User: One glutamate stands out in an otherwise uncharged patch of helices, strands and loops on a bacterial integron gene cassette protein, the target of this nanobody.

Target sequence: MRNLYTKSLEADIRQACNAAGASEPERNRDGILETTLADGETTVVIVPDEALRLVFKQDGKVTGTAALTGHMASPVMIALLLENANI

Starting nanobody: QVQLQQSGGGLVQAGGSLRLSCAASGRTSSLRAVGWFRQAPGKEREFVGGITSRTDRTTYADSVRGRFTISRDDAKATVYLQMNSLKPEDTAVYYCATADRTISGSFFRKELIWGQGTQVTVSS

Predicted complex (target, then binder):
């Protein structure tokens, strides 16, 4: 079994969710963190790879994505992508 | 797509102050979460500080904490970076960034939108 998140990345993700008003992220069956945005309707799957990928879902259907490339994944950068209102 | 227009840079002596502005426009713009970044010659772009729209929380890199302050003016759709007690090592091109959607068919992609950059030069 592989550790999907470094300790610092997981902390950054949790801080970003809090800053964006999203729910405390929880791991799904595959060990991947998921959060619900402030709208209460959008879930975001936060996939850790070389480019941290966000997969946005509503009613179980993928509606969009975002990615942070390189070493730019700070809590504020992640929060910028998580904010749902008016974006 | 939202657009970010930066202003306020320039040359200043060490110990001085500058205020940078990052104004949103384009689509029906309203102020969003904004991050400030900087890039010195030969170095990677680094995080300076940011402000979120929902919680209005500010965060700063350790190198600028206590010297830089982020604020915003919702009426002007503008975020400010107040830089005090400037040091030569603060010399860099400063960028603001936010996120916006790009629509591709029935699917969106959120992307970071960057301001054009403004030079800050701090002489000793």
């Amino acid at each position: 079994m592989r550790n999907l998140y470094t300790k610092s990345l997981e902390a950054d993700i949790r801080q970003a969710c809090n800053a964006a008003g999203a729910s405390e992220p929880e791991r799904n069956r595959d060990g991947i963190l998921e959060t619900t945005l402030a709208d209460g309707e959008t879930t975001v799957v936060i996939v850790p790879d070389e480019a941290l990928r966000l997969v946005f879902k509503q009613d179980g259907k993928v509606t969009g994505t975002a990615a942070l490339t390189g070493h730019m994944a700070s809590p504020v950068m992640i929060a910028l992508l998580l904010e749902n209102a008016n974006i | 797509q939202v657009q970010l227009q930066q202003s306020g840079g320039g040359l200043v002596q060490a110990g001085g102050s500058l205020r940078l502005s990052c104004a949103a426009s384009g689509r029906t713009s309203s102020l969003r979460a904004v991050g400030w970044f900087r890039q010195a010659p030969g170095k990677e772009r680094e995080f300076v500080g940011g402000i979120t729209s929902r919680t209005d929380r500010t965060t700063y890199a350790d190198s600028v904490r206590g010297r830089f302050t982020i604020s915003r003016d919702d009426a002007k759709a503008t975020v400010y970076l107040q830089m005090n007690s400037l040091k030569p090592e603060d010399t860099a091109v400063y960028y603001c960034a936010t996120a916006d959607r790009t629509i591709s068919g029935s699917f969106f992609r959120k992307e970071l939108i960057w301001g054009q950059g403004t030079q800050v030069t701090v002489s000793s």

How do they meet?

Reply: All structures and outcomes here are computed, and none is measured. Numbering runs sequentially along each chain, with no antibody scheme. The binder's Ser53 hydrogen-bonds to that glutamate, target Glu83. CDR3 pairs backbones with the target strand at Thr63 and Thr65 and covers the helix bearing Met77, Leu80 and Leu81. Replacements are always in the binder, and each variant is compared with the working design, the best so far.

User: Thr59 grazes target Val76. Phe108 and Lys110 pair with the strand and touch target Phe56. How would predicted binding shift with Thr59→Trp/Phe108→Tyr/Lys110→Tyr?

Reply: It would probably not shift, so the start stays. Trp59 reaches target Gln15, Ala19, Pro75 and Val76, but Tyr108 loses its packing and Tyr110 drops the lysine's hydrogen bonds to the helix. Gains and losses may cancel.

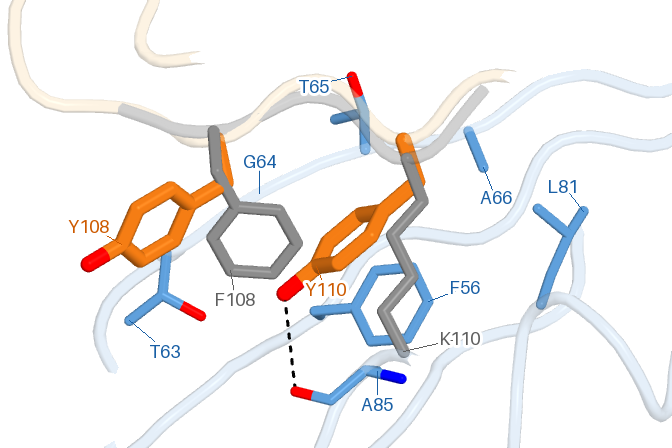
Lys110→Tyr/Phe108→Tyr near target Phe56 and Thr65, with old side chains gray, new ones orange and target residues blue. Dashes in these pictures mark polar contacts in a single prediction; the description keeps to bonds found in a majority of the models.

User: Is Val34→Phe/Arg54→His/Arg101→Leu/Phe108→Ile predicted to bind less well? Val34 and Arg54 make only glancing contact, Arg101 rests on target Ile87, and Phe108 on target Phe56, Thr63 and Gly64.

Reply: Yes, far less well in the prediction. No reliable arrangement of the complex emerges, so there are no contacts to explain why.

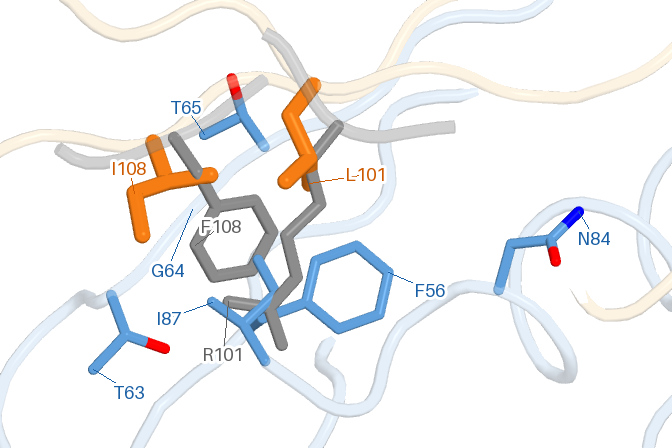
Phe108→Ile/Arg101→Leu with target Phe56, Thr63 and Ile87.

User: Does Arg54→Lys/Thr55→Trp/Arg57→Thr/Thr98→Trp sacrifice computed binding strength? The arginines skim the target around Ala19, Thr98 brushes target Leu80, and Thr55 has no lasting contact.

Reply: Yes, predicted strength falls. Lys54 hydrogen-bonds to target Asn18 and Trp98 meets target Ile87, while Trp55 and Thr57 find no steady partner. These contacts leave the decline unexplained.

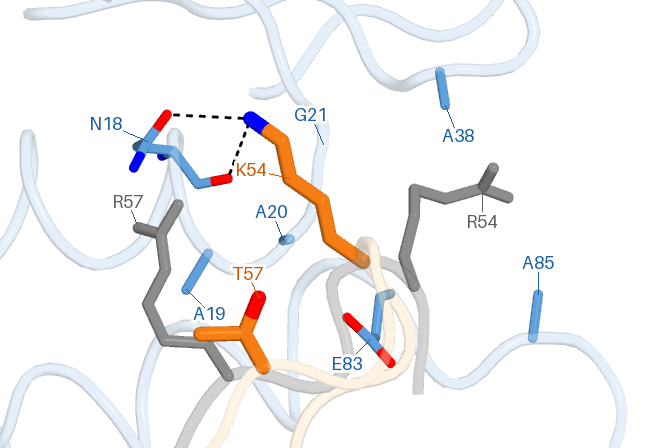
Arg54→Lys/Arg57→Thr beside target Asn18, Ala19 and Gly21.

User: Gly35 lies near target Val76, Phe107 covers target Val62 and Thr63, and Leu112 sits against target Leu68, Met77, Leu80 and Leu81. Is Gly35→Thr/Phe107→Tyr/Leu112→Trp expected to keep, gain or lose binding?

Reply: It is expected to lose binding. Both new rings keep the old partners and Thr35 reaches target Met77, but the binder's Ala99 and Trp114 each lose a helix contact. The added bulk may crowd them.

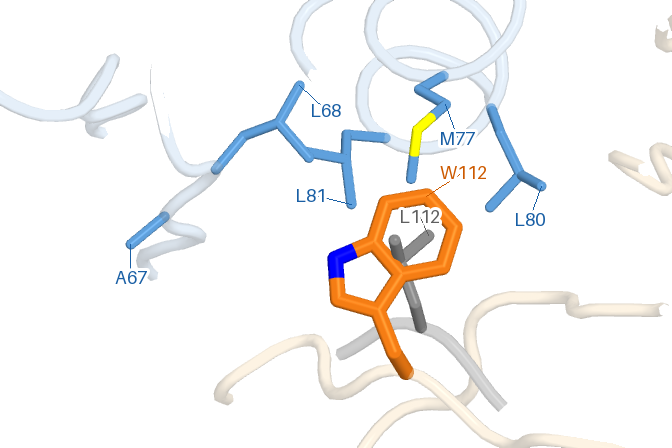
Leu112→Trp among target Leu68, Met77, Leu80 and Leu81.

User: Predict the effect of Ala97→Leu/Phe108→Leu on complex formation. Ala97 just reaches target Leu80, and Phe108 lies along the strand.

Reply: It is predicted to be strongly disfavoured, with no dependable binding geometry. The strand may need a flat ring, or position 97 may lack room for leucine.

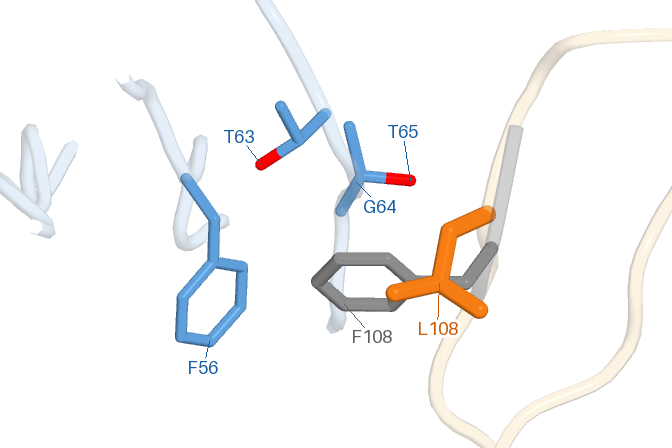
Phe108→Leu by target Phe56, Thr63 and Gly64.

User: Arg57 skims target Asn18 and Ala19. Lys110 touches target Phe56 and Leu81 and hydrogen-bonds to the helix backbone, and Leu112 covers target Leu68 and the helix. Does Arg57→Phe/Lys110→Leu/Leu112→Phe weaken modelled binding?

Reply: No, it is predicted to strengthen it, and this becomes the working design. Phe57 settles on target Gln15 and Ala19. Leu110 keeps the strand pairing and adds target Ala66, Asn84 and Ala85, while Phe112 adds target Met72. Fuller hydrophobic packing plausibly outweighs the lysine's lost hydrogen bonds, though the three share the credit.

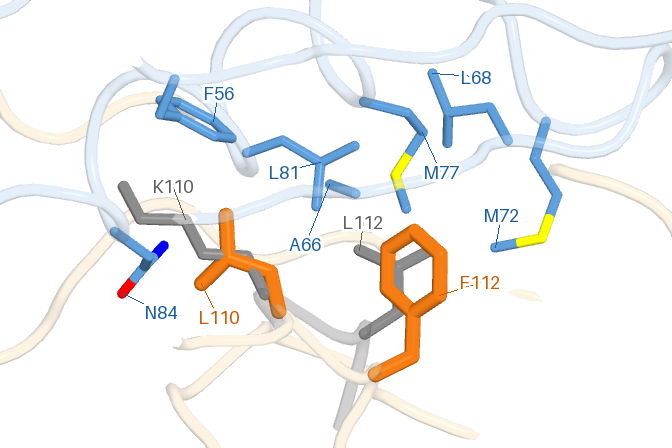
Lys110→Leu/Leu112→Phe against target Phe56, Ala66, Met72 and Leu81.

User: How would predicted binding shift with Ala33→Val/Arg54→Leu/Leu110→Pro? Ala33 now touches target Leu80, Arg54 engages target Ala20 and Glu83, and Leu110 bridges strand and helix.

Reply: It would likely weaken sharply. Val33 gains contacts, but Leu54 loses a hydrogen bond to target Ala20, and Pro110 loses target Phe56 and the pairing with Thr65. Proline has no backbone NH to donate, which probably disrupts the strand pairing.

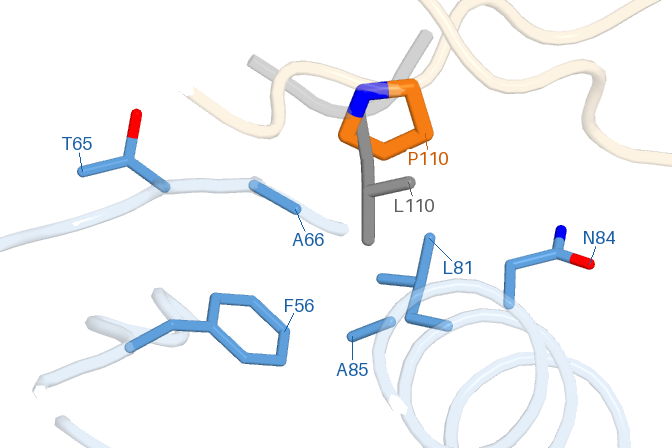
Leu110→Pro near target Phe56, Thr65 and Leu81.

User: Is Ala33→Val/Phe112→Asn predicted to bind less well? Both old residues touch target Leu80, and Phe112 also covers target Leu68, Met72, Met77 and Leu81.

Reply: Yes, it is expected to bind much less well. Asn112 hardly engages the patch, and the binder's Ser53 loses its bonds to target Glu83. A polar amide suits this greasy surface poorly, but Val33, present in two heavy losses, is also suspect.

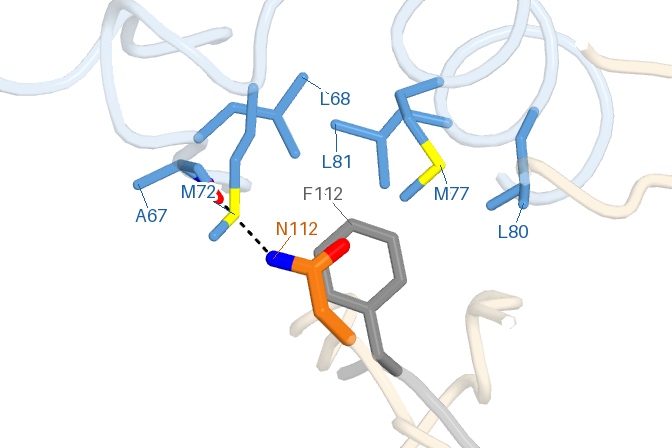
Phe112→Asn facing target Leu68, Met72, Met77 and Leu81.

User: Gly50 and Ala99 graze the helix, Thr55 hydrogen-bonds to target Ala19, and Phe107 covers target Val62 and Thr63. Does Gly50→Asp/Thr55→Ser/Ala99→Ser/Phe107→Met sacrifice predicted strength?

Reply: Yes, modelled strength drops. Ser99 gains hydrogen bonds to target Leu80 and Asn84, and Met107 keeps its partners, but Ser55 lets go. Asp50 also brings an unpaired negative charge toward the helix carrying target Glu83, which may be costly.

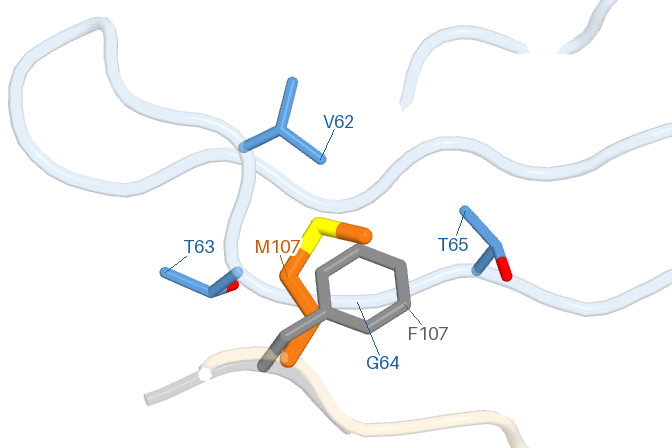
Phe107→Met over target Val62 and Thr63.

User: Is Arg27→Leu/Thr98→Tyr/Ser106→Arg/Phe108→Leu expected to keep, gain or lose binding? Of these, only Phe108 has substantial contact, on target Phe56, Thr63 and Gly64.

Reply: It is likely to lose a great deal. Leu108 keeps the backbone pairing but trades those three packing partners for target Ala85, and the others remain peripheral. This suggests that pairing alone cannot make up for the ring.

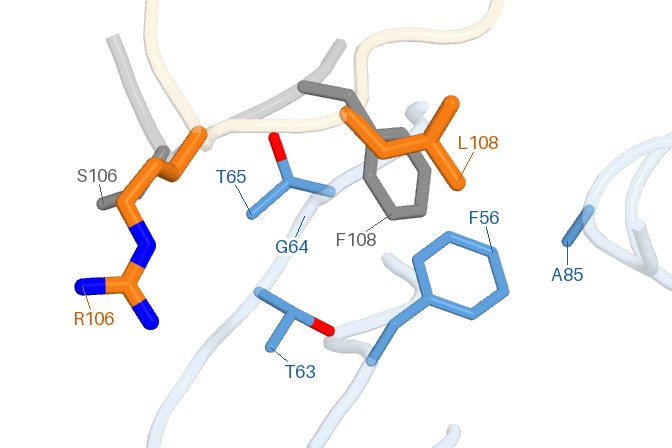
Phe108→Leu/Ser106→Arg near target Phe56, Thr63 and Ala85.

User: Predict the effect of Thr52→Asn/Arg54→Asp/Thr98→Ala/Leu110→Val. The threonines graze the helix, Arg54 engages target Ala20 and Glu83, and Leu110 reaches target Phe56.

Reply: Complex formation is predicted to be heavily disfavoured. Asn52 bonds to target Glu83, but Asp54 and the binder's Ser53 lose their bonds to it, and Val110 no longer reaches target Phe56. Charge repulsion and a shorter side chain could both contribute.

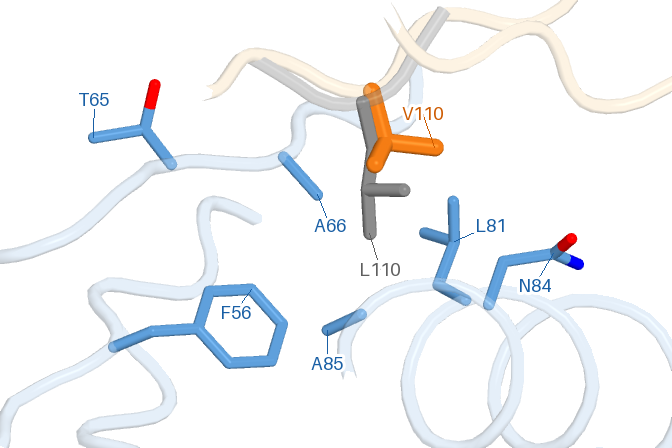
Leu110→Val between target Phe56, Ala66 and Leu81.

User: Thr98 brushes the helix, Phe107 and Phe108 line the strand, and Phe112 covers the patch around target Met77. Does Thr98→Ser/Phe107→Leu/Phe108→Ile/Phe112→Tyr weaken computed binding?

Reply: Yes, greatly, by prediction. Leu107 and Tyr112 keep their partners, and Tyr112 adds a hydrogen bond to the backbone of target Met77. Ile108 retains only its backbone pairing, making that missing ring the likeliest cause.

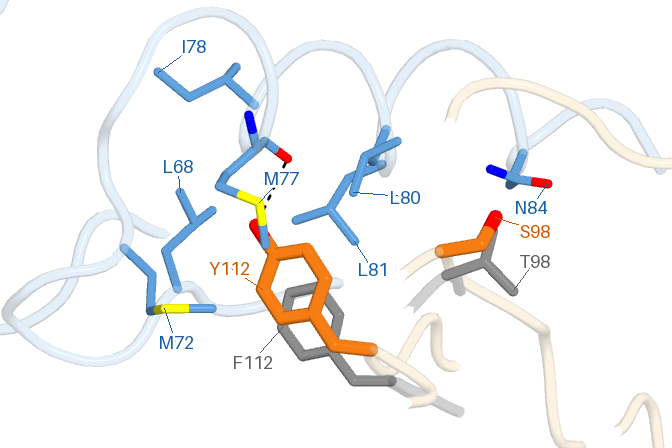
Phe112→Tyr/Thr98→Ser beside target Met77, Leu80 and Asn84.

User: How would modelled binding shift with Arg32→Tyr/Arg109→Ser? Arg32 leans on target Asn84 and Ile87, and Arg109 grazes target Thr65.

Reply: It would probably strengthen, and the working design takes both replacements. Neither new residue makes firm contact, so the reason is unclear. The binder's Phe57 gains target Pro75 and Val76 while Phe112 loses target Leu80, perhaps reflecting a small change in seating.

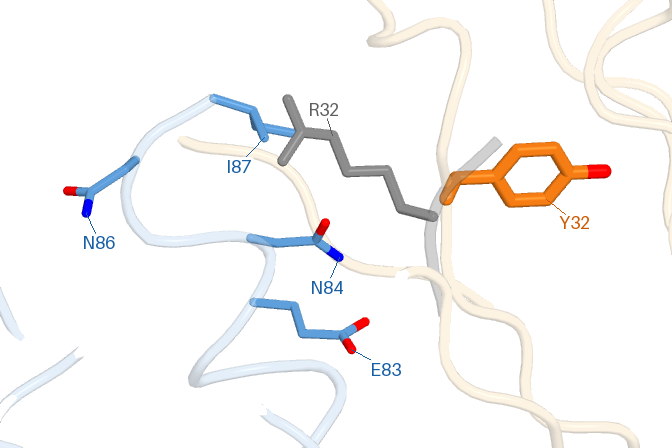
Arg32→Tyr near target Asn84 and Ile87.

User: Ser29 and Ile51 make only glancing contact. Phe57 spans target Gln15, Ala19, Pro75 and Val76, and Phe112 covers target Leu68, Met72, Met77 and Leu81. Is Ser29→Gly/Ile51→Leu/Phe57→Ala/Phe112→Leu expected to bind less well?

Reply: Yes, far less well, as modelled. Ala57 has no stable contact, and Leu112 holds only target Leu68 and Met77. Removing two rings probably gives up too much buried surface.

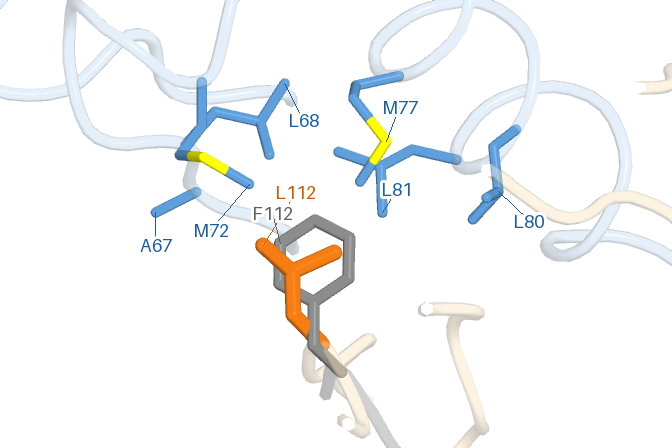
Phe112→Leu with target Leu68, Met72, Met77 and Leu81.

User: Does Leu31→Arg/Gly50→Arg/Arg101→Lys/Phe108→Tyr sacrifice computed strength? Leu31 has no steady partner, Gly50 grazes target Val76, Arg101 bonds to the backbone of target Ala85, and Phe108 lines the strand.

Reply: No, predicted strength improves, and all four enter the working design. Arg50 forms a salt bridge with target Glu83, Lys101 keeps the backbone bond, and Tyr108 still covers target Phe56, Thr63 and Gly64. Arg31 stays peripheral. The charge pair is an appealing explanation, though no variant isolates it.

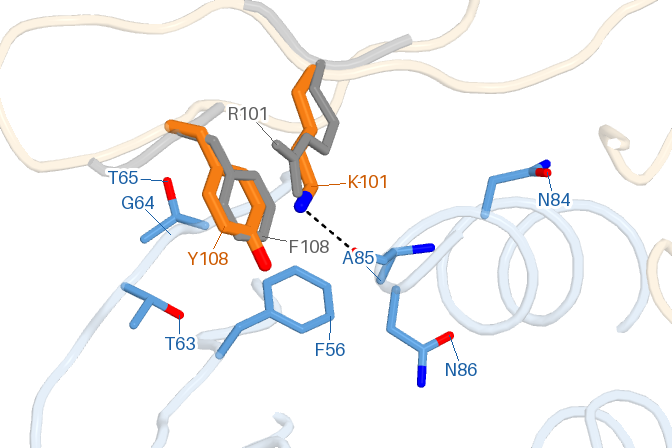
Phe108→Tyr/Arg101→Lys by target Phe56, Thr63 and Ala85.

User: Arg31 skims target Asn84 and Ile87, while Leu110 and Phe112 flank target Leu81. Is Arg31→Met/Leu110→Asp/Phe112→Leu expected to keep, gain or lose binding?

Reply: It is likely to lose heavily, and no trustworthy complex is predicted. A carboxylate among hydrophobic side chains would be expensive to bury, though that is inference from chemistry alone.

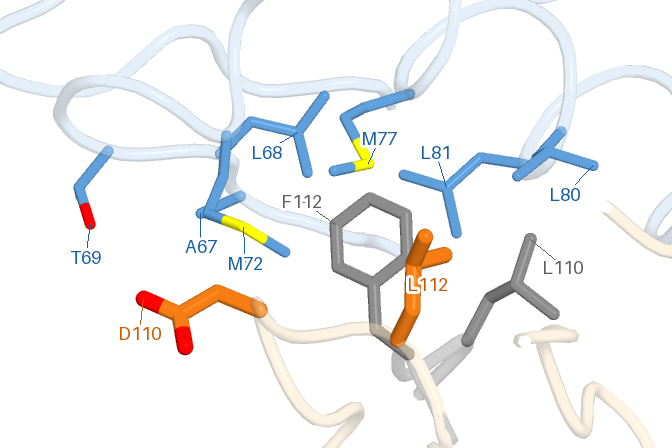
Phe112→Leu/Leu110→Asp near target Leu68, Met77 and Leu81.

User: Predict the effect of Gly35→Ile/Ser53→Val/Leu110→Gln/Phe112→Met. Gly35 brushes target Leu80, Ser53 bonds to target Glu83, Leu110 touches target Phe56, and Phe112 covers the Met77 patch.

Reply: Complex formation is predicted to be strongly disfavoured. Ile35 adds helix packing and Met112 keeps its partners, but Val53 abandons target Glu83. Gln110 gains hydrogen bonds to the helix while losing target Phe56. The new contacts apparently cannot repay those losses.

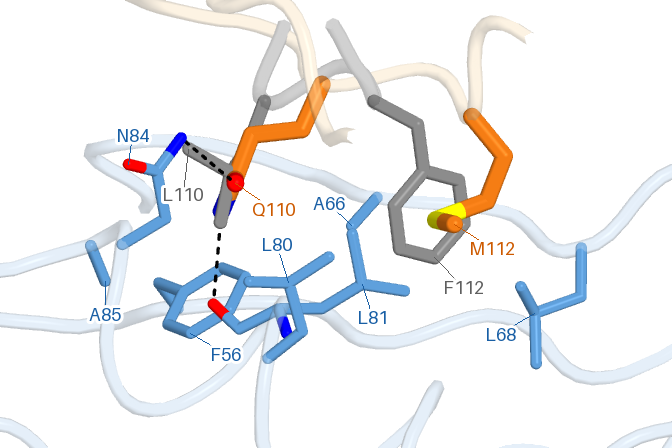
Leu110→Gln/Phe112→Met among target Phe56, Leu68, Leu81 and Asn84.

User: Ser30 and Tyr32 now rest on target Ile87, and Phe112 on target Leu68 and the helix. Does Ser30→Phe/Tyr32→Leu/Phe112→Ala weaken modelled binding?

Reply: Yes, it is predicted to weaken. Phe30 loses contact and Ala112 scarcely reaches the target, probably leaving the hydrophobic patch underfilled. Leu32 touches target Asn84 and Ile87, which may soften the loss.

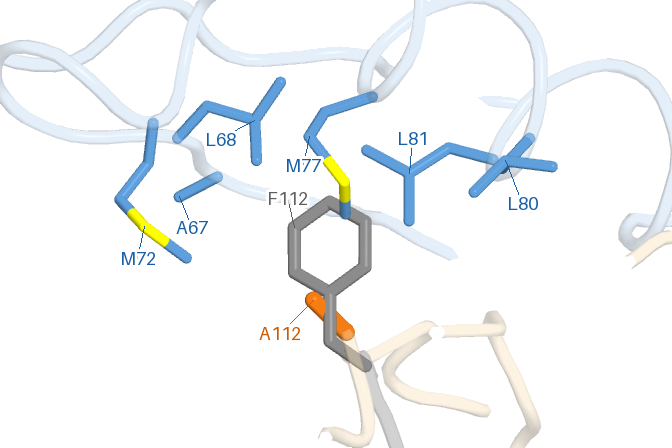
Phe112→Ala opposite target Leu68, Met77 and Leu81.

User: How would predicted binding shift with Arg31→Trp/Thr52→Glu/Ala97→Ile/Tyr108→Gln? Arg31 and Ala97 make light contact, Thr52 sits against target Glu83, and Tyr108 lines the strand.

Reply: It would likely weaken severely. Ile97 reaches target Met77, but Glu52 puts a like charge beside target Glu83, and Gln108 keeps only its backbone bond to target Thr65. Repulsion and the lost ring are both plausible causes.

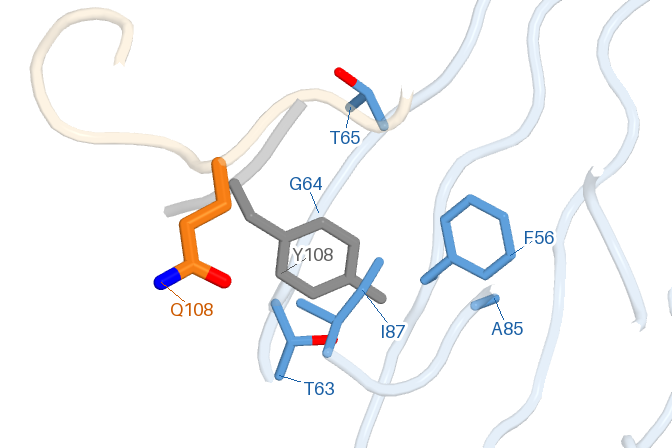
Tyr108→Gln near target Phe56, Thr63 and Thr65.

User: Which design is best overall?

Reply: The one combining Arg57→Phe/Lys110→Leu/Leu112→Phe, Arg32→Tyr/Arg109→Ser and Leu31→Arg/Gly50→Arg/Arg101→Lys/Phe108→Tyr. It is predicted to bind far better than the start, with a confidently modelled interface.

Its sequence: QVQLQQSGGGLVQAGGSLRLSCAASGRTSSRYAVGWFRQAPGKEREFVGRITSRTDFTTYADSVRGRFTISRDDAKATVYLQMNSLKPEDTAVYYCATADKTISGSFYSLEFIWGQGTQVTVSS

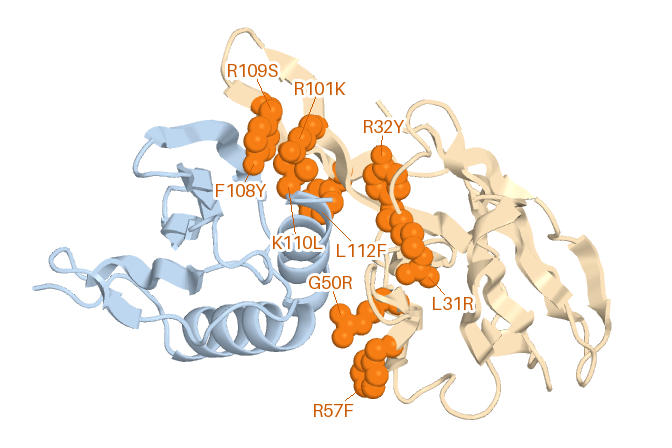
The whole final complex, with the target pale blue, the binder pale orange and side chains that differ from the start as orange spheres.

User: What does this target want from a binder?

Reply: The predictions favour a CDR3 that pairs with the target strand at Thr63 and Thr65 and fills the hydrophobic surface beside it. They favour phenylalanine or tyrosine at binder position 108 and leucine at 110, both against target Phe56, and phenylalanine at 112 over target Leu68, Met77, Leu80 and Leu81. The binder's Phe107 covers target Val62, and its framework Phe37, Phe47 and Trp114 cover target Val76 and Met77. Phenylalanine at 57 accompanies a gain, though it is not among the final model's main contacts.

Around target Glu83, they favour positive charge and hydrogen-bond donors, supplied by the binder's Arg50 and Ser53. They disfavour variants with acidic residues at binder positions 50, 52 or 54, no aromatic ring at 108, proline, valine, aspartate or glutamine at 110, or larger residues at 33, 35 or 97. Every variant changes several positions, so these preferences are patterns across combinations.